# Side-chain edits in an antibody Fv against a PH domain-containing protein

The target is a PH domain-containing protein from Nocardiopsaceae, possibly a single domain of it.

Target sequence: MTDPDLQLTPEEEDFYAKSSITVVFDIFADTATRIGGKYVHLADHAATEEERRHWKAKIYEVRDQRRAADPDDREALVAHIKRWQAEVARLKDR

Starting Fv, with each chain numbered sequentially: VH: QVQLVQSGAEVKKPGASVKVSCKASGYDFKKYVIHWVRQAPGQGLEWMGYIIPFPNFTKYNEKFRGKATMTSDTSASTAYMELSSLRSDDTAVYYCARQSSSKLYFEYWGQGTTVTVSS VL: DIVMTQSPSTLSASVGDRVTITCKASQDISNKLAWYQQKPGKAPKLLISDASTLASGVPSRFSGSGSGTEFTLTISSLQPDDFATYFCQQTYGSSWTFGQGTKLEIK

A model of the two together, with the target as the first chain:
Amino acid sequence: MTDPDLQLTPEEEDFYAKSSITVVFDIFADTATRIGGKYVHLADHAATEEERRHWKAKIYEVRDQRRAADPDDREALVAHIKRWQAEVARLKDR
Amino acid sequence: QVQLVQSGAEVKKPGASVKVSCKASGYDFKKYVIHWVRQAPGQGLEWMGYIIPFPNFTKYNEKFRGKATMTSDTSASTAYMELSSLRSDDTAVYYCARQSSSKLYFEYWGQGTTVTVSS
Amino acid sequence: DIVMTQSPSTLSASVGDRVTITCKASQDISNKLAWYQQKPGKAPKLLISDASTLASGVPSRFSGSGSGTEFTLTISSLQPDDFATYFCQQTYGSSWTFGQGTKLEIK
Repeated sequence: MTDPDLQLTPEEEDFYAKSSITVVFDIFADTATRIGGKYVHLADHAATEEERRHWKAKIYEVRDQRRAADPDDREALVAHIKRWQAEVARLKDR
Repeated sequence: QVQLVQSGAEVKKPGASVKVSCKASGYDFKKYVIHWVRQAPGQGLEWMGYIIPFPNFTKYNEKFRGKATMTSDTSASTAYMELSSLRSDDTAVYYCARQSSSKLYFEYWGQGTTVTVSS
Repeated sequence: DIVMTQSPSTLSASVGDRVTITCKASQDISNKLAWYQQKPGKAPKLLISDASTLASGVPSRFSGSGSGTEFTLTISSLQPDDFATYFCQQTYGSSWTFGQGTKLEIK
């Protein structure tokens, strides 16, 4: 289970269920950019080569997931949004 | 009945900024996307971007990134658009418009706010 | 950006005429096209969504058709109230562009 502060509220769930798929995709793309940028920052400030490779692998994973995403698959887009927003929040102090 | 009421006309000098307001009534403000559209004198319509008051997201037409800043105040049911570093070619009527909940069409429009930039 | 090109730019017609306004997209946009009417000094008003769906309260003399790259707005019997500028808008892409407009003038 994720951090309660990172879970979608019933209102947020309702929004993603009902909003246009184009708006959902816009949020998906923006969220991918945000987590990707955080991983770039962490890679640039890594203390070891092993740590840097770890964050670089995450960067490629996000790019691959964004590239592979079906822009009409609402459930999949929302799942990525949830996961990446939770990750951004988890990494906020780093 | 859904209404979008915009702030009044503004006359500004180059280099100034302006903040246009769009007060919504007759519906649950936070559940709908608000778009901004401009129309220069004698010209067509140009989409500037949108704001979702909840979950608080903005998207800009890249042409206006850095020029326009869109915000909202859910407690006041009001969306705002600020234009910075005004130039004479920013002279236009600026409209807010509410999107339908599930589709990308603008069902309700504000009356427009004329912004005139002249020295 | 998807470019929307309307034709004609200006159209003169008499009350009772059947008029057609065309909108072309620079790429396939499926049926993701809306038509708006704008009278001088007023905000645009939605007429047609999804290429052919009439918006609530819009007279049945208005109709839309098309898909892909070519779309038409038809007014079956022009009325004096129909003097206005008409815009198409695509909502397929990531930036929602309008056509340049067609001004309908009554003879």

Every structure and binding outcome here comes from prediction, and none has been measured.

## The heavy-chain loops around target Phe15 and Ser20

With the starting design as the baseline, heavy Pro55Leu greatly raises predicted affinity for the target. The proline, in CDR-H2, rests against target Phe15. Leucine keeps that contact, and two others appear: heavy Phe54 reaches target Phe15, and heavy Val33 meets target Val23. A longer nonpolar side chain and a freer backbone may help the loops settle onto this hydrophobic patch. This mutant becomes the working design.

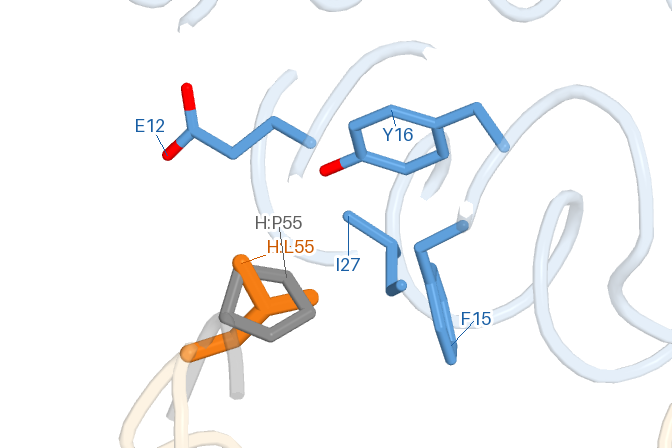
Heavy Pro55Leu, with the old side chain in gray, the new one in orange, and target Glu12, Phe15, Tyr16 and Ile27 in blue. Dashes in these pictures mark polar contacts in a single prediction; a bond that most other predictions lack is treated as absent in the text.

In the heavy Val33Ile mutant, the modelled interaction with the target is about as strong as before. The larger CDR-H1 side chain still touches target Val23 and extends to Phe15, while heavy Lys31 comes against target Glu11. The added contacts bring no clear benefit, so valine stays.

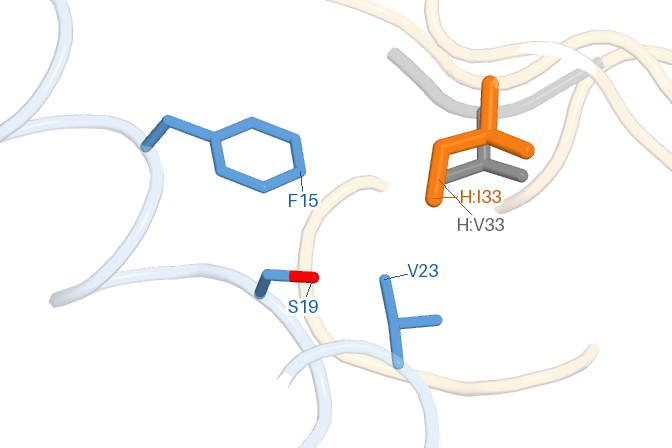
Heavy Val33Ile beside target Phe15, Ser19 and Val23.

With heavy Phe54His, the binder's predicted affinity falls. Phenylalanine at this CDR-H2 position lies across target Glu11, Glu12 and Phe15. Histidine keeps only Phe15, and heavy Val33 loses target Val23. The more polar ring is probably a poorer partner for the carbon stems of the two glutamates. The edit is dropped.

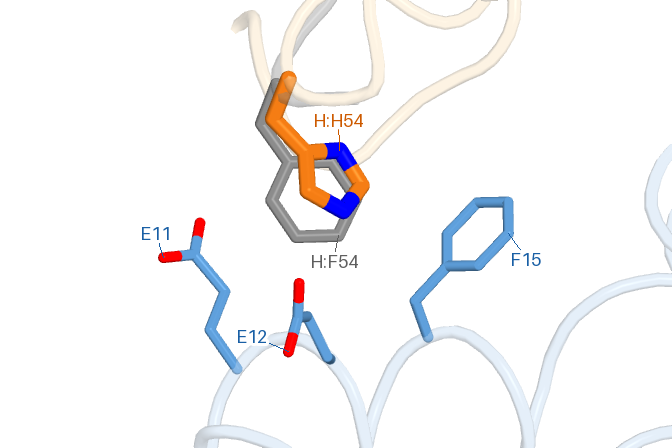
Heavy Phe54His with target Glu11, Glu12 and Phe15.

Following heavy Gln99Asn, the complex is predicted to be less stable. Glutamine, in CDR-H3, forms a hydrogen bond with Ser20 in a target loop, whereas asparagine finds no lasting contact. It offers the same amide on a side chain one carbon shorter, apparently too short to span the gap. The working design keeps glutamine.

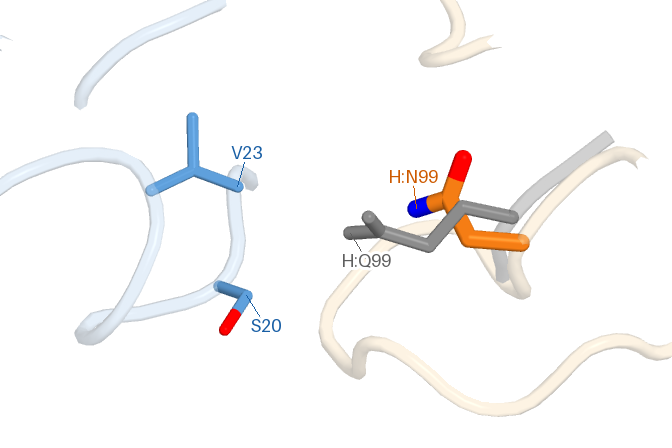
Heavy Gln99Asn near target Ser20 and Val23.

Relative to the working design, heavy Leu55Ile lowers computed affinity. Isoleucine contacts target Ile27 in place of Phe15, and heavy Val33 parts from target Val23. The two side chains are equal in size and similarly hydrophobic, so shape is the likely cause: branching next to the backbone may steer isoleucine away from the target's ring. Leucine is retained.

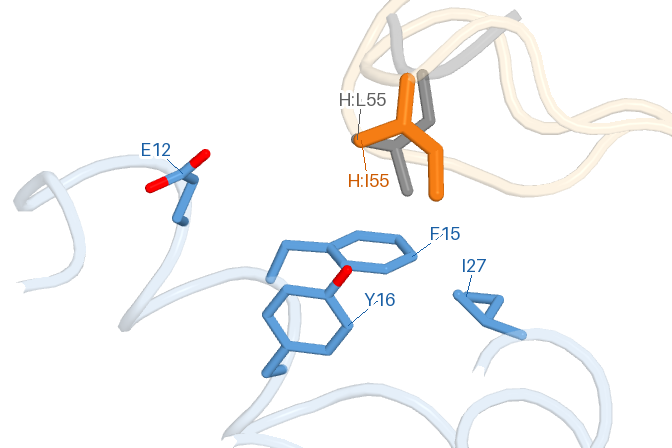
Heavy Leu55Ile among target Glu12, Phe15, Tyr16 and Ile27.

In the heavy Phe54Trp mutant, the predicted interaction is greatly weakened. Phenylalanine sits against target Glu11, Glu12 and Phe15, but with tryptophan the Fv cannot be placed reliably, leaving no new contacts to interpret. The double ring may simply be too bulky for this spot on the helix. The edit is set aside.

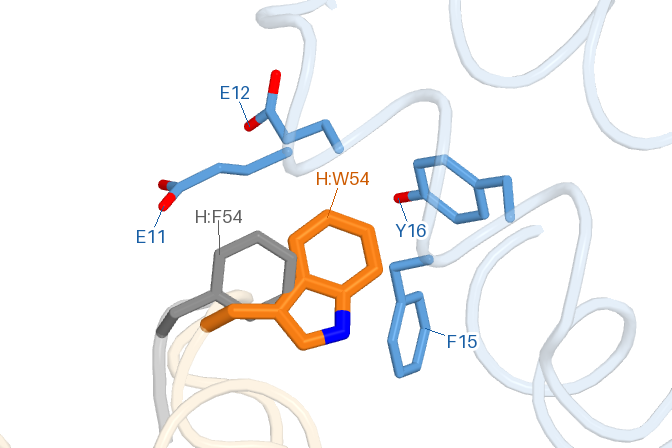
Heavy Phe54Trp, laid onto the earlier design's pose, with target Glu11, Glu12, Phe15 and Tyr16.

## The target surface from Thr22 to Asp30

With heavy Phe57Val, the expected affinity falls sharply. This CDR-H2 phenylalanine covers target Asp26, Ile27 and Asp30, of which valine reaches only Asp30. Its neighbours rearrange: heavy Tyr50 leans on target Asp26, heavy Ile52 meets target Val23, and heavy Leu55 trades target Phe15 for Ile27. These shifts do not seem to replace a broad ring lying along the helix, and phenylalanine stays.

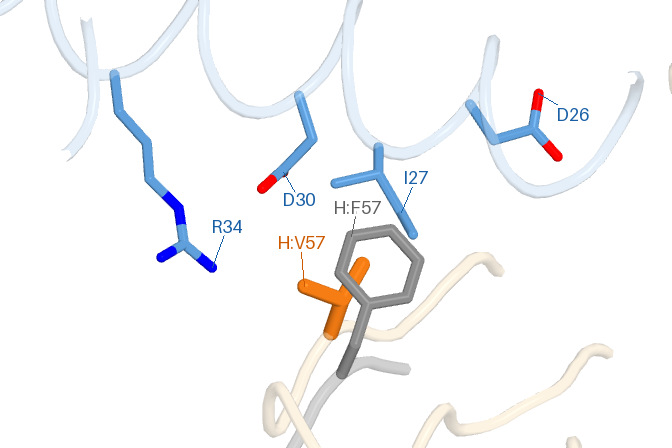
Heavy Phe57Val with target Asp26, Ile27, Asp30 and Arg34.

Following heavy Phe57Glu, the modelled complex is far less stable. No dependable bound arrangement emerges, so the explanation rests on chemistry. Glutamate removes the ring that covers target Ile27 and would bring a negative charge close to Asp26 and Asp30, which probably repel it. The working design is unchanged.

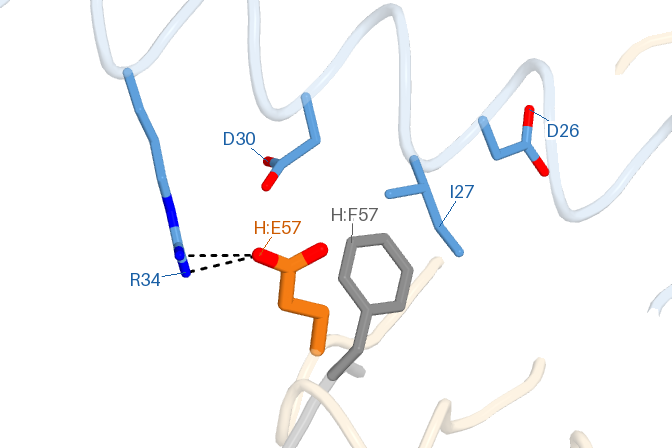
Heavy Phe57Glu and target Asp26, Ile27, Asp30 and Arg34.

Compared with the working design, heavy Leu104Gln keeps predicted affinity near baseline. Leucine, in CDR-H3, touches target Thr22, and glutamine preserves that contact while adding a hydrogen bond to it. Heavy Lys31 also meets target Glu11, and heavy Tyr50 presses against target Asp26. The new bond may only repay the cost of taking an amide out of water. The edit is not carried forward.

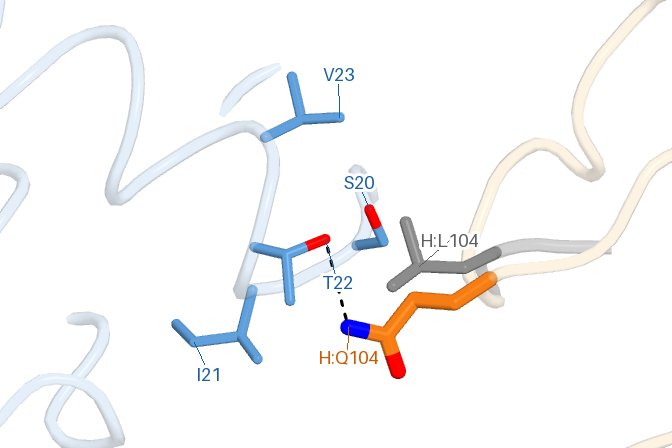
Heavy Leu104Gln beside target Ser20, Ile21, Thr22 and Val23.

## CDR-H2 across the target's helices

In the heavy Phe54Asn mutant, the computed interaction is weakened. Asparagine only grazes target Glu11, Glu12 and Phe15, where the ring makes full contact. Heavy Leu55 gains target Tyr16, while heavy Val33 loses target Val23. Together with the histidine result, this suggests that polar side chains cover the patch poorly. The mutant is discarded.

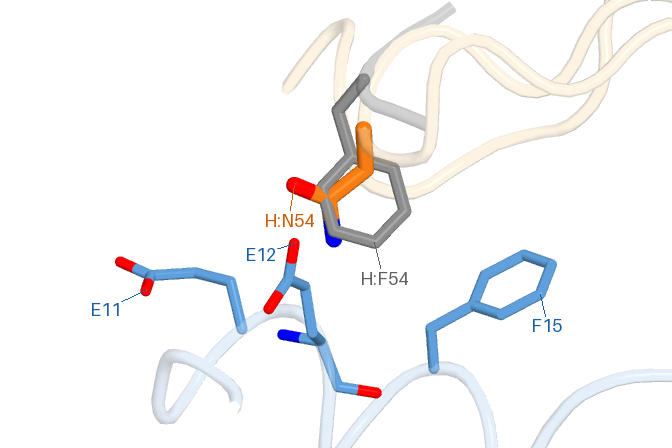
Heavy Phe54Asn facing target Glu11, Glu12 and Phe15.

With heavy Tyr50Asn, predicted affinity drops steeply. Tyrosine does two jobs, resting on target Val23 and forming a hydrogen bond with Asp26. The mutant has no trustworthy placement on the target, plausibly because asparagine is too short to do either job. Tyrosine remains.

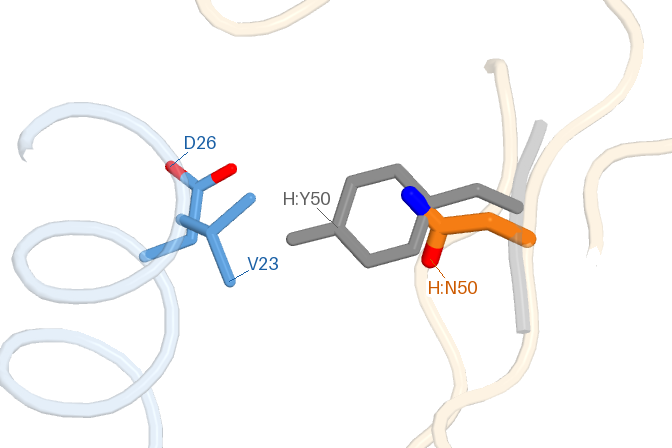
Heavy Tyr50Asn with target Val23 and Asp26.

Following heavy Phe54Leu, the complex is predicted to be more stable. Leucine keeps the ring's contacts with target Glu11, Glu12 and Phe15. In addition, heavy Lys31 settles against target Glu11 and heavy Leu55 reaches target Tyr16, although heavy Asp28 now lies near the like charge of target Glu11. The position appears to favor a nonpolar side chain of moderate size, with no need for aromaticity. This mutant becomes the working design, carrying leucine at both heavy 54 and 55.

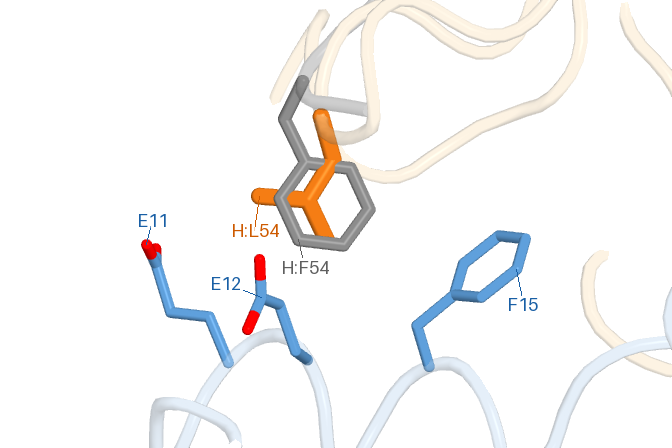
Heavy Phe54Leu against target Glu11, Glu12 and Phe15.

## Heavy and light loops around target Ser20 to Asp30

Against this new baseline, heavy Lys103Gln leaves predicted affinity about level. Both lysine and glutamine at this CDR-H3 position merely brush target Ser20, so the charge seems to contribute little. The working design keeps lysine.

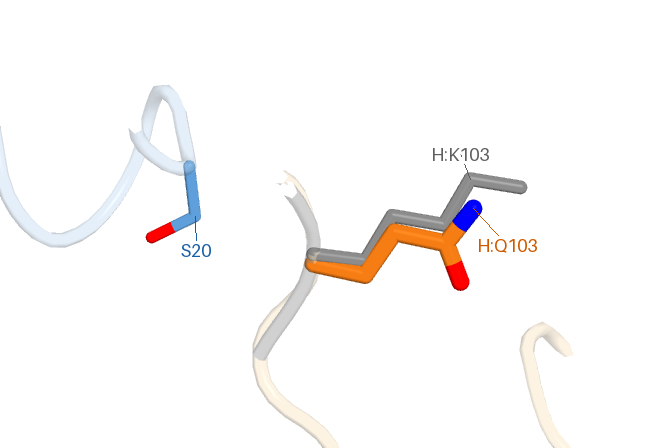
Heavy Lys103Gln near target Ser20.

In the heavy Phe57Leu mutant, the modelled interaction is much weaker. Leucine holds target Ile27 but gives up Asp26 and Asp30. Elsewhere, heavy Lys31 forms a salt bridge with target Glu11, and target Val23 gains contact with heavy Leu104 while losing heavy Tyr50. The exchange that helps at heavy 54 is costly here, probably because this site needs the breadth of a flat ring as well as hydrophobicity. Phenylalanine is kept.

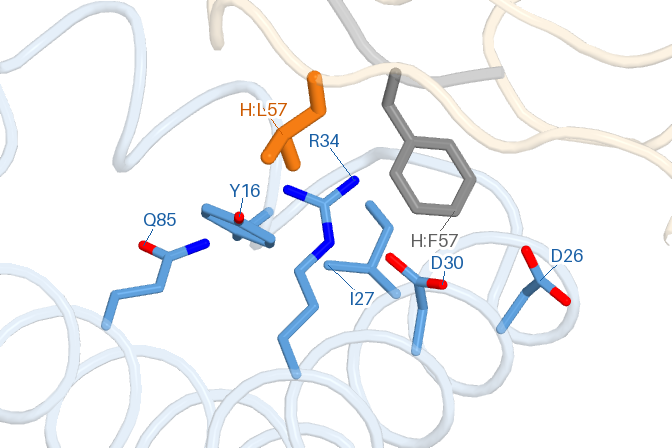
Heavy Phe57Leu with nearby target residues, including Asp26, Ile27 and Asp30.

With light Trp96Phe, computed affinity stays roughly where it was. Either ring at this CDR-L3 position lies against target Thr22, which suggests that the smaller one is enough for the contact. With no clear gain, tryptophan remains.

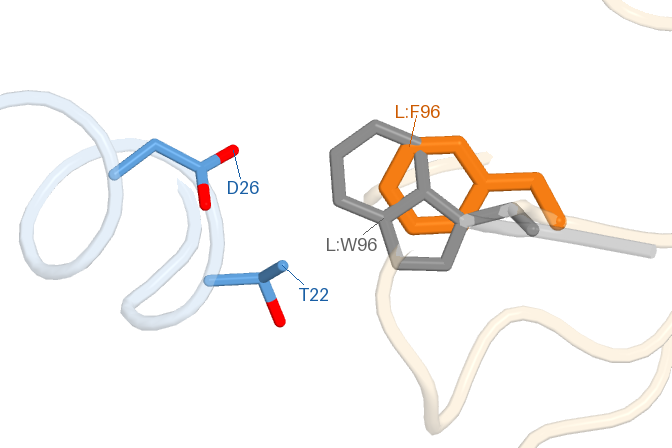
Light Trp96Phe beside target Thr22 and Asp26.

Following light Gly93Ser, the predicted complex is more stable. Serine, like the glycine it replaces in CDR-L3, hardly reaches target Thr22, so its own contacts do not explain the gain. Next to it, light Ser94 forms a new hydrogen bond with target Asp26, while heavy Tyr50 comes off target Val23 and light Trp96 comes off target Thr22. Replacing a flexible glycine may favor a loop shape that presents light Ser94 to the aspartate. The edit is carried forward.

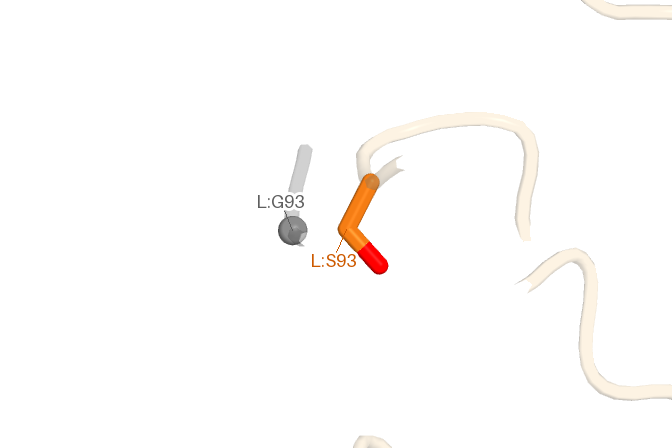
Light Gly93Ser, with no target residue close enough to be drawn.

## What this target wants from a binder

The best design of the series combines heavy Pro55Leu, heavy Phe54Leu and light Gly93Ser. It is predicted to bind far better than the starting Fv, and its interface is modelled with confidence.

Final sequence: VH: QVQLVQSGAEVKKPGASVKVSCKASGYDFKKYVIHWVRQAPGQGLEWMGYIIPLLNFTKYNEKFRGKATMTSDTSASTAYMELSSLRSDDTAVYYCARQSSSKLYFEYWGQGTTVTVSS VL: DIVMTQSPSTLSASVGDRVTITCKASQDISNKLAWYQQKPGKAPKLLISDASTLASGVPSRFSGSGSGTEFTLTISSLQPDDFATYFCQQTYSSSWTFGQGTKLEIK

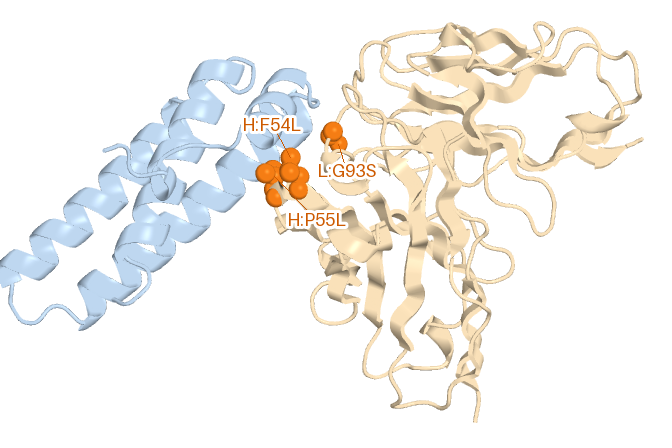
The whole final complex, with the target in pale blue, the binder in pale orange and the side chains that differ from the start as orange spheres.

The predictions favor an interface carried mainly by CDR-H2. Heavy Ile52, Leu54 and Leu55, joined by heavy Val33 from CDR-H1, form a nonpolar cluster around target Phe15. Leucine is the best residue tried at both heavy 54 and 55. Heavy 57 calls for phenylalanine over target Ile27 and Asp30, and heavy 50 for a tyrosine that can reach target Asp26.

Around this core, the favored design pairs the target's acidic residues with complementary partners. Heavy Lys30 forms a salt bridge with target Glu11 and heavy Lys59 with target Asp26, though neither lysine is varied here. Serine is preferred to glycine at light 93, perhaps through the bond from light Ser94 to target Asp26, and heavy 99 does better with the length of glutamine.

The predictions argue against polar or very bulky residues at heavy 54, proline or isoleucine at heavy 55, aliphatic or acidic replacements at heavy 57, and asparagine at heavy 50 or 99. Heavy 33, 103 and 104 and light 96 each tolerate the one edit tried, but give no clear predicted gain even where contacts are added.